Fitting a nanobody to the strands of a DUF371 protein

A glycine, the only amino acid without a side chain, sits between an arginine and a leucine in one strand of the target, an archaeal DUF371 domain-containing protein. Threonines, nonpolar residues and charged residues make up most of the surrounding site. Every structure and outcome here is computed, and none has been tested in the laboratory.

Target sequence: MVHEVTITFHGHRNVRALHRSTIEVTRDEHLTTRGDCIVGVKADKACRDLNALIGDIIRDDGREVRFTILVRGMEWRFTAKGCRMLTLEDDRSIVIRKSRYVCPRTLAIMSNASAIDMPREMVKMLMDESTRGLMIIEC

Starting nanobody: EVQLQASGGGLVQAGGSLRLSCAASRSIVFPLLMGWYRQAPGKQRELVASISILGRTKYPDSVKGRFAISRDNAENTVYLQMNSLKPEDTAVYYCNTIDPKREEFWGQGTQVTVSS

Structure prediction before any mutation:
């Protein structure tokens, strides 16, 4: 049985998506260009919310986690892994990492992509504050 | 205000084809699941086809192989291609969608009449 969860978020004029090892969405409304892993702001969920929805499932070493980001009909997909050490405690952010590093903001590890891999056309759409994005998590 | 606008119904002879379309208002930002239902007089509304935002489709056996659902996510529009129509397909056809907040939206319906 595949569990599916969605997170909605907004673009921001300072989205750059240049970080080489992580990708992040956040409930925060502020973003500077130094936050180059952040691809979305004003998210409707953070790790703490996801803990209630998929925590027991994703805390499984080697669990395949599939991500789809949808913006204005363009989609981008990547995969990562769950981990028994995921705490999902953070109430502001969701971070997906290429490494195995776990902190309260980490949703998934060993990702095959990070912010820099997001299609540049999608990044341009997300530089508009009126743009809405959807992240779909399948695990 | 109109949340879902269905069109494409009409009168067709048995064996014929029709294509229904249904556009979701821009106020429905992410129509996660889009579907077509039908209701004949005196009968309960039944699912005809559904398609998820990821493109996964479902059909009941009564229409499988004859009907095809598709969607255009850029236009928030769902289509139903109906082939090999039979008089028993006569009904009002309704489109619907469910958004990320699990709110359900319905169109006003479009009449499909299949004559022998």
């Amino acid at each position: 049985m595949v569990h599916e969860v969605t997170i909605t978020f907004h673009g921001h004029r300072n989205v750059r998506a240049l970080h080489r090892s992580t990708i992040e969405v956040t409930r925060d409304e502020h973003l500077t260009t130094r936050g180059d892993c952040i691809v979305g702001v004003k998210a409707d969920k953070a790790c703490r919310d996801l803990n209630a929805l998929i925590g027991d499932i994703i805390r499984d070493d080697g669990r395949e986690v599939r991500f789809t980001i949808l913006v204005r009909g363009m989609e981008w997909r990547f995969t990562a892994k769950g981990c028994r050490m995921l705490t999902l405690e953070d109430d502001r952010s969701i971070v997906i990492r290429k490494s195995r590093y776990v902190c309260p903001r980490t949703l998934a590890i060993m990702s095959n992509a990070s912010a820099i891999d997001m299609p540049r056309e999608m990044v341009k759409m997300l530089m508009d504050e009126s743009t809405r994005g959807l992240m779909i998590i399948e695990c | 205000e109109v949340q879902l606008q269905a069109s494409g119904g009409g009168l067709v002879q048995a064996g014929g084809s029709l294509r229904l379309s249904c556009a979701a208002s821009r106020s429905i930002v992410f129509p996660l699941l889009m579907g077509w239902y039908r209701q004949a007089p005196g009968k309960q509304r039944e699912l005809v086809a559904s398609i998820s935002i990821l493109g996964r489709t479902k059909y009941p056996d009564s229409v499988k192989g004859r009907f095809a659902i598709s969607r255009d996510n850029a236009e928030n529009t769902v289509y139903l291609q109906m082939n090999s129509l039979k008089p028993e397909d006569t009904a009002v056809y309704y489109c619907n969608t469910i958004d990320p907040k699990r709110e359900e939206f319905w169109g006003q319906g479009t009449q499909v009449t299949v004559s022998s």

Numbering is sequential along each chain and follows no antibody scheme. Each candidate makes substitutions in the working design, the best binder so far.

Problem: Binder Phe30, in CDR1, lies against that glycine, target Gly133, and its neighbours Arg132 and Leu134. What does F30L do?

Solution: It is predicted to impair binding severely, and the nanobody has no reliable placement. Leucine is still nonpolar, but probably cannot cover the glycine as a flat ring does.

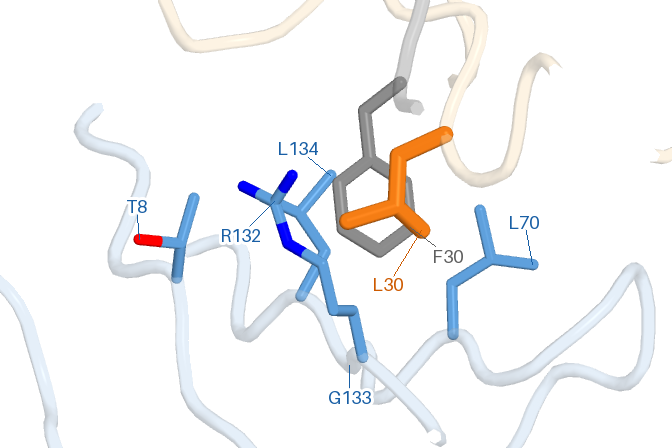
F30L, with the old side chain in gray, the new one in orange, and target Thr8, Leu70, Arg132, Gly133 and Leu134 in blue. The close-ups each come from a single predicted structure, whose polar contacts are dashed; some don't hold up in repeat predictions, and the text doesn't count them.

Problem: Binder Leu32, also in CDR1, rests on target Thr6. How does L32K fare?

Solution: This candidate is far inferior by the score, and its pose is uncertain. A charge may be costly where a nonpolar side chain met the strand.

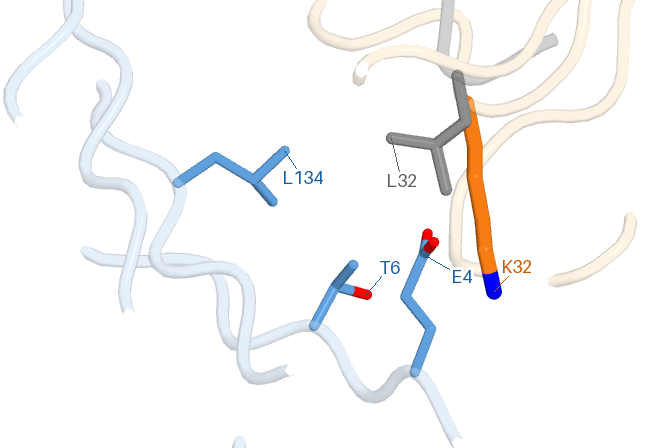
L32K beside target Glu4, Thr6 and Leu134.

Problem: Binder Phe30 covers target Arg132 through Leu134, while Ile53 in CDR2 touches target Leu70. What follows from F30Y+I53L?

Solution: The pair is expected to hurt greatly. No dependable interface emerges, and the added hydroxyl, the shifted branch or both could be responsible.

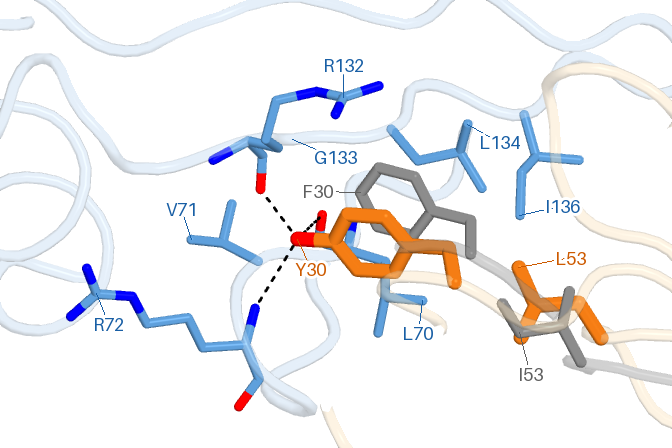
F30Y+I53L with target residues including Leu70, Arg132, Gly133 and Leu134.

Problem: L32T puts a small polar side chain where binder Leu32 meets target Thr6. What is the effect?

Solution: A weaker binder is expected, with no settled pose. Threonine, like lysine, probably fails to supply leucine's nonpolar packing.

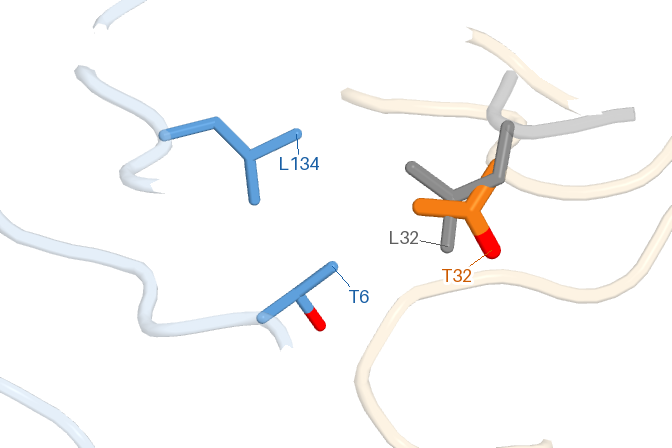
L32T next to target Thr6 and Leu134.

Problem: Neither binder Pro31 in CDR1 nor Lys101 in CDR3 touches the target consistently. What comes of P31S+K101R?

Solution: The result is far inferior by the score, and its placement is unclear. Contacts do not explain this, though a change in loop shape might.

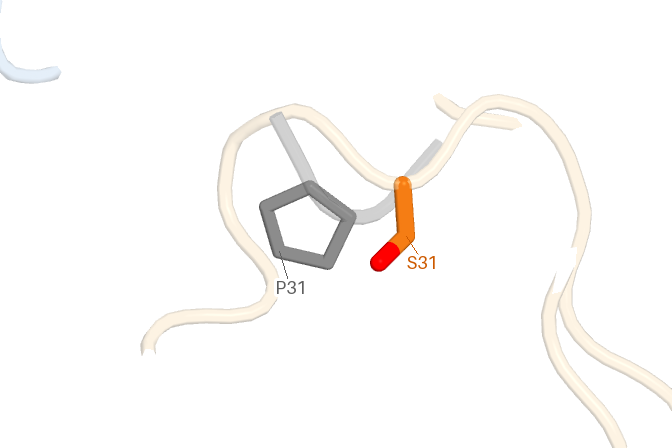
P31S, with no target residue close enough to draw.

Problem: Binder Gly55, in CDR2, has no lasting contact with the target. What does G55R do?

Solution: It is predicted to improve binding and enters the working design. Binder Arg55 forms a salt bridge with target Glu75, so the gain likely comes from reaching a negative charge that the binder had left unused.

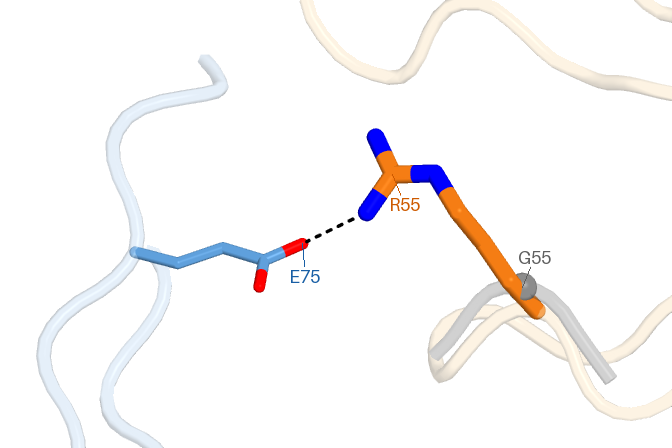
G55R with target Glu75.

Problem: P31S now comes alone, replacing a binder proline that has no steady target partner. How does it fare?

Solution: It is expected to hurt badly, leaving no trustworthy pose. Proline restricts the backbone, and here it may hold the neighbouring Phe30 and Leu32 in position.

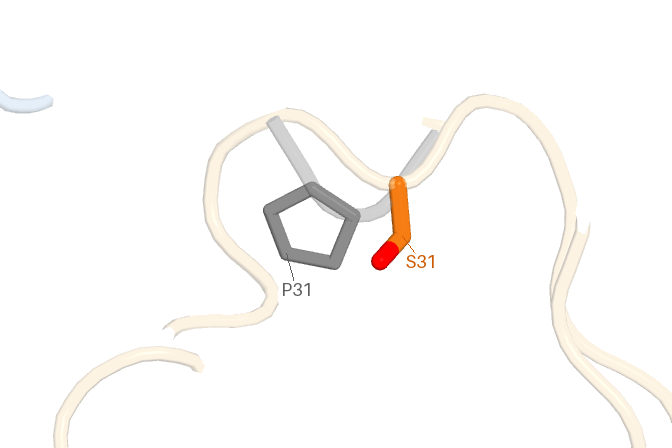
P31S, without any target residue in drawing range.

Problem: In the working design, Phe30 touches target Thr8 and Leu70 as well as Arg132 through Leu134. What happens with F30P?

Solution: A much weaker binder is expected, and it cannot be placed with confidence. Proline removes the aromatic face and may also distort CDR1.

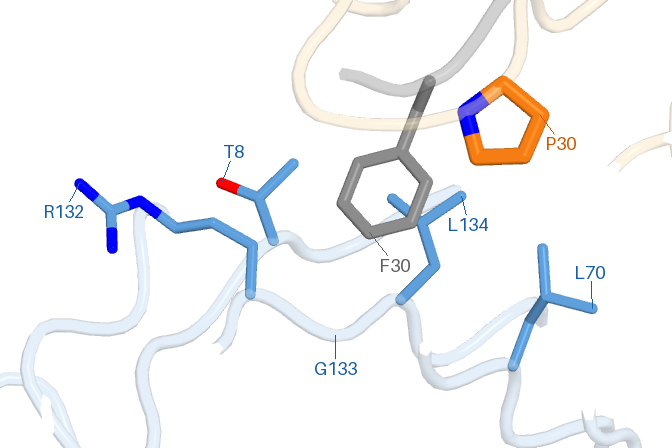
F30P among target Thr8, Leu70, Arg132, Gly133 and Leu134.

Problem: Binder Arg56, in CDR2, forms a salt bridge with target Glu138 but lies near the positive target Arg66. Binder Arg102, in CDR3, makes no steady contact. What does R56Y+R102K bring?

Solution: This candidate is superior by the score, and both substitutions are carried forward. Tyr56 hydrogen-bonds to target Glu138, Lys102 has no regular partner, and binder Phe30 loses touch with target Thr8. Relief of charge repulsion is a plausible reason, but neither substitution is tested alone.

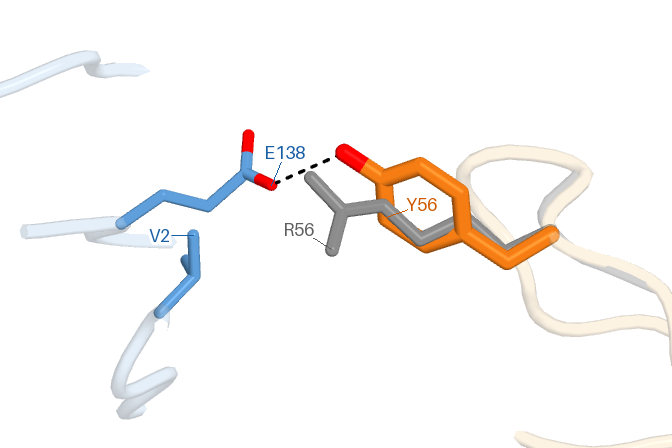
R56Y near target Val2 and Glu138.

Problem: Binder Pro31 still lacks a stable target contact. What does P31S do in this updated working design?

Solution: Once more it is predicted to impair binding heavily, with an unresolved pose. The proline's presumed role in shaping CDR1 seems to persist despite changes in the other loops.

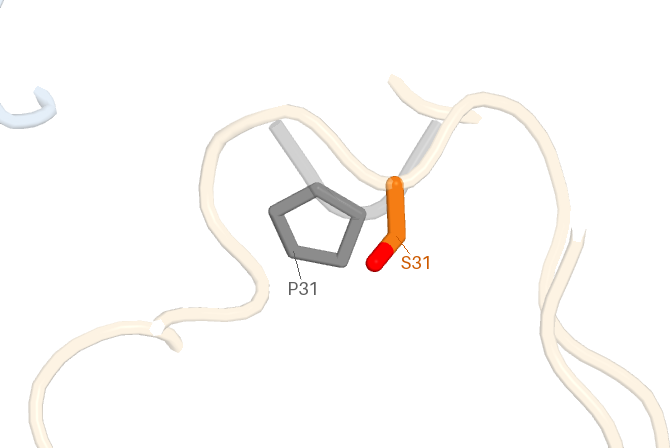
P31S, with no target residue near enough to appear.

Problem: Binder Leu54, in CDR2, nestles against target Thr68, Ile136 and Glu138. How does the isomer swap L54I turn out?

Solution: It is inferior by the score, so leucine stays. Ile54 keeps the same partners, while binder Ile53 gains contact with target Leu134 and binder Asn73 hydrogen-bonds to target Glu75. These contacts do not account for the loss; perhaps the position is sensitive to side-chain shape.

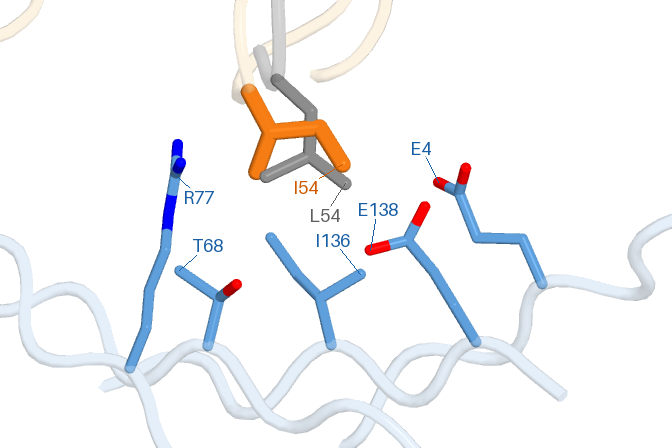
L54I with target Glu4, Thr68, Arg77, Ile136 and Glu138.

Problem: Binder Leu32 now touches target Thr6 and Leu134, and binder Arg55 pairs with target Glu75. What results from L32R+R55K?

Solution: Together they are expected to hurt considerably. Arg32 only grazes target Thr6, and Lys55 does not keep the salt bridge despite its positive charge. Either loss could contribute.

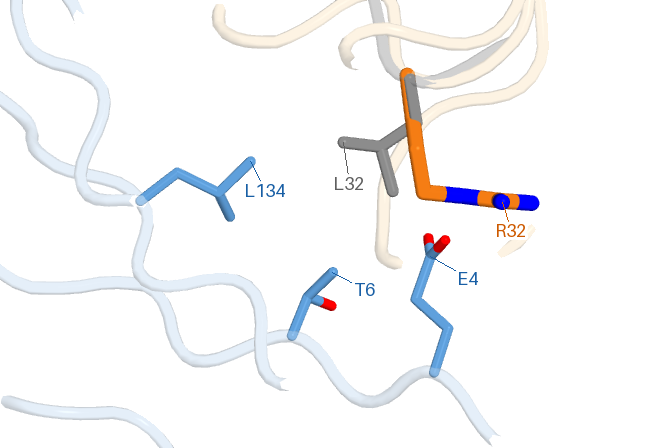
L32R alongside target Glu4, Thr6 and Leu134.

Problem: Binder Phe30 currently lies on target Leu70, Arg132, Gly133 and Leu134. What does F30H do?

Solution: It is predicted to impair binding. His30 stays on target Arg132 through Leu134 and hydrogen-bonds to the Arg132 backbone, but no longer meets Leu70. A smaller, more polar ring probably suits this patch less well.

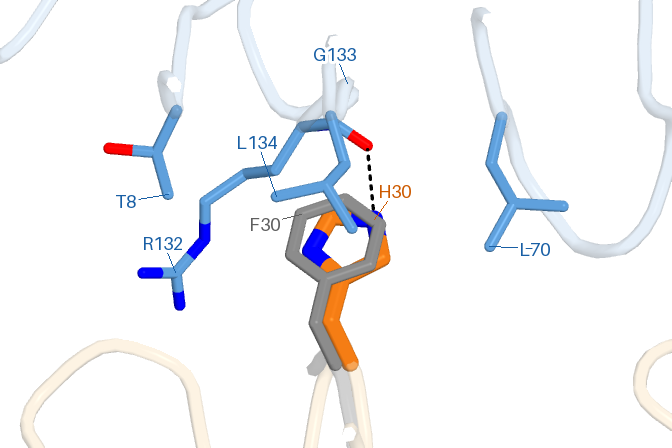
F30H amid target Thr8, Leu70, Arg132, Gly133 and Leu134.

Problem: F30Y, by itself, adds a hydroxyl to the binder ring on that same target patch. How does it compare?

Solution: It is far inferior by the score. Tyr30 retains the packing and adds hydrogen bonds to the backbone of target Leu70, Arg72 and Arg132, so the contacts alone offer no explanation. Fitting the hydroxyl in and stripping away its water may cost more than those bonds return.

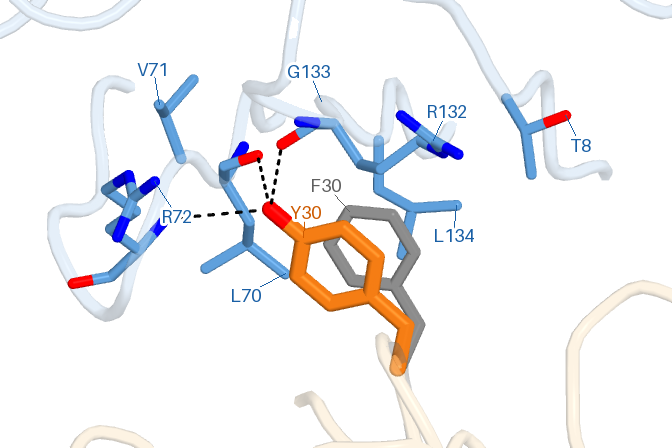
F30Y with target residues including Leu70, Arg72, Arg132 and Gly133.

Problem: Binder Val29, in CDR1, leans on target Arg132, and binder Leu54 on target Thr68, Ile136 and Glu138. What is the effect of V29I+L54H?

Solution: This is expected to be a much weaker binder, with no clear docking position. A polar ring may fit leucine's place poorly, although the bulkier Ile29 could also be at fault.

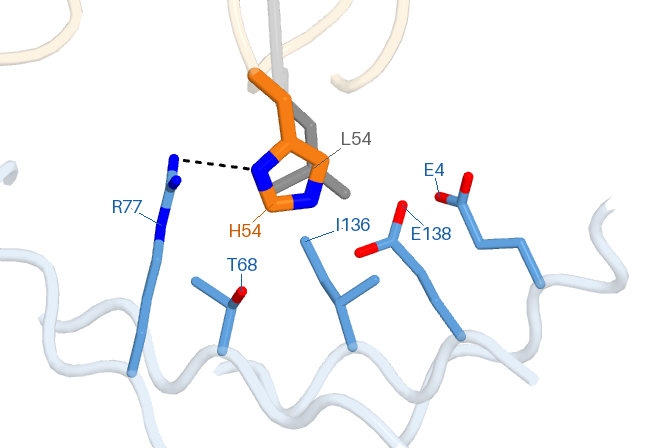
L54H facing target Glu4, Thr68, Arg77, Ile136 and Glu138.

Problem: Binder Pro100, in CDR3, sits against target Thr8. What happens with P100V?

Solution: It is expected to help, and the working design takes it up. Val100 still touches target Thr8, while binder Phe30 regains Thr8 and gives up target Leu70. Valine's branched shape or freer backbone may let the loops settle more comfortably.

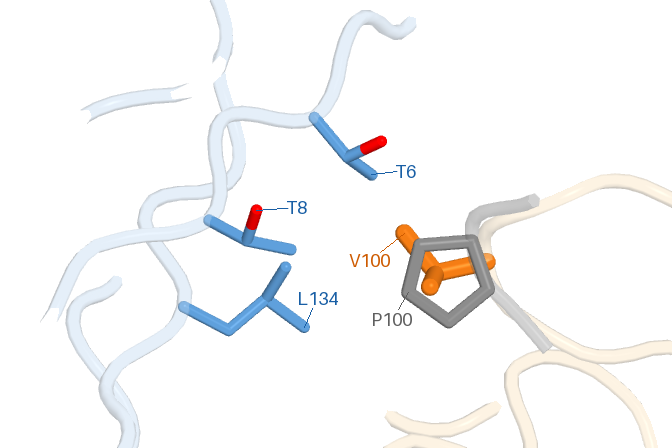
P100V by target Thr6, Thr8 and Leu134.

Problem: Binder Phe30 now meets target Thr8 and Arg132 through Leu134, and binder Leu54 still meets target Thr68, Ile136 and Glu138. How does F30M+L54Y fare?

Solution: The pair is predicted to impair binding sharply and yields no convincing pose. Losing the ring at position 30, crowding position 54, or both may be the cause.

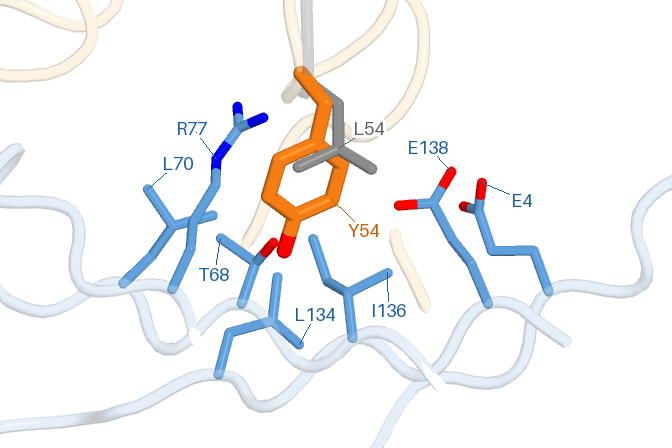
L54Y, laid onto the earlier design's pose, with target residues including Thr68, Ile136 and Glu138.

The best design overall carries G55R+R56Y+P100V+R102K. It is far superior to the start by the score, and its interface is predicted with confidence.

Final sequence: EVQLQASGGGLVQAGGSLRLSCAASRSIVFPLLMGWYRQAPGKQRELVASISILRYTKYPDSVKGRFAISRDNAENTVYLQMNSLKPEDTAVYYCNTIDVKKEEFWGQGTQVTVSS

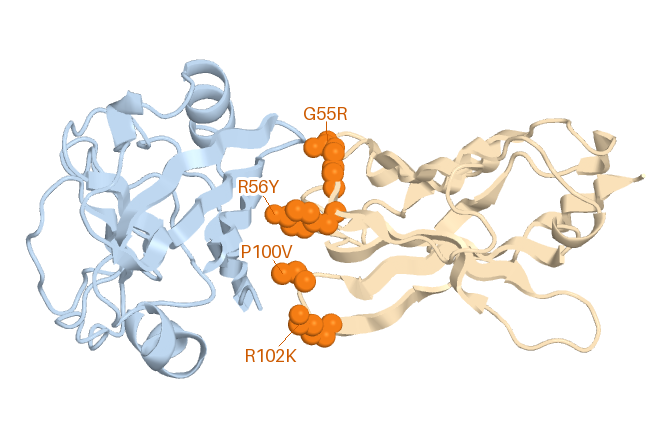
The whole final complex, with the target pale blue, the binder pale orange and the side chains that differ from the start as orange spheres.

Against this target, the predictions favor nonpolar packing across the strands, supported by polar contacts to glutamates. In CDR1, that means the unsubstituted ring of Phe30 over target Gly133 and its neighbours, Leu32 on target Thr6, and Pro31 between them, probably to shape the loop. Leu54 suits target Thr68 and Ile136, and valine is preferred to proline at position 100, against target Thr8. Binder Val29 and Ile53 add packing on target Arg132 and Leu70, though neither is varied alone. For the polar contacts, the predictions favor Arg55 reaching target Glu75 and, tested only together with Lys102, the neutral Tyr56 at target Glu138.

They disfavor polar or non-aromatic replacements for Phe30, serine at position 31, charged or polar side chains at 32, and even a change of branching at 54. Extra hydrogen bonds are not enough reason to give up a nonpolar side chain that already fits.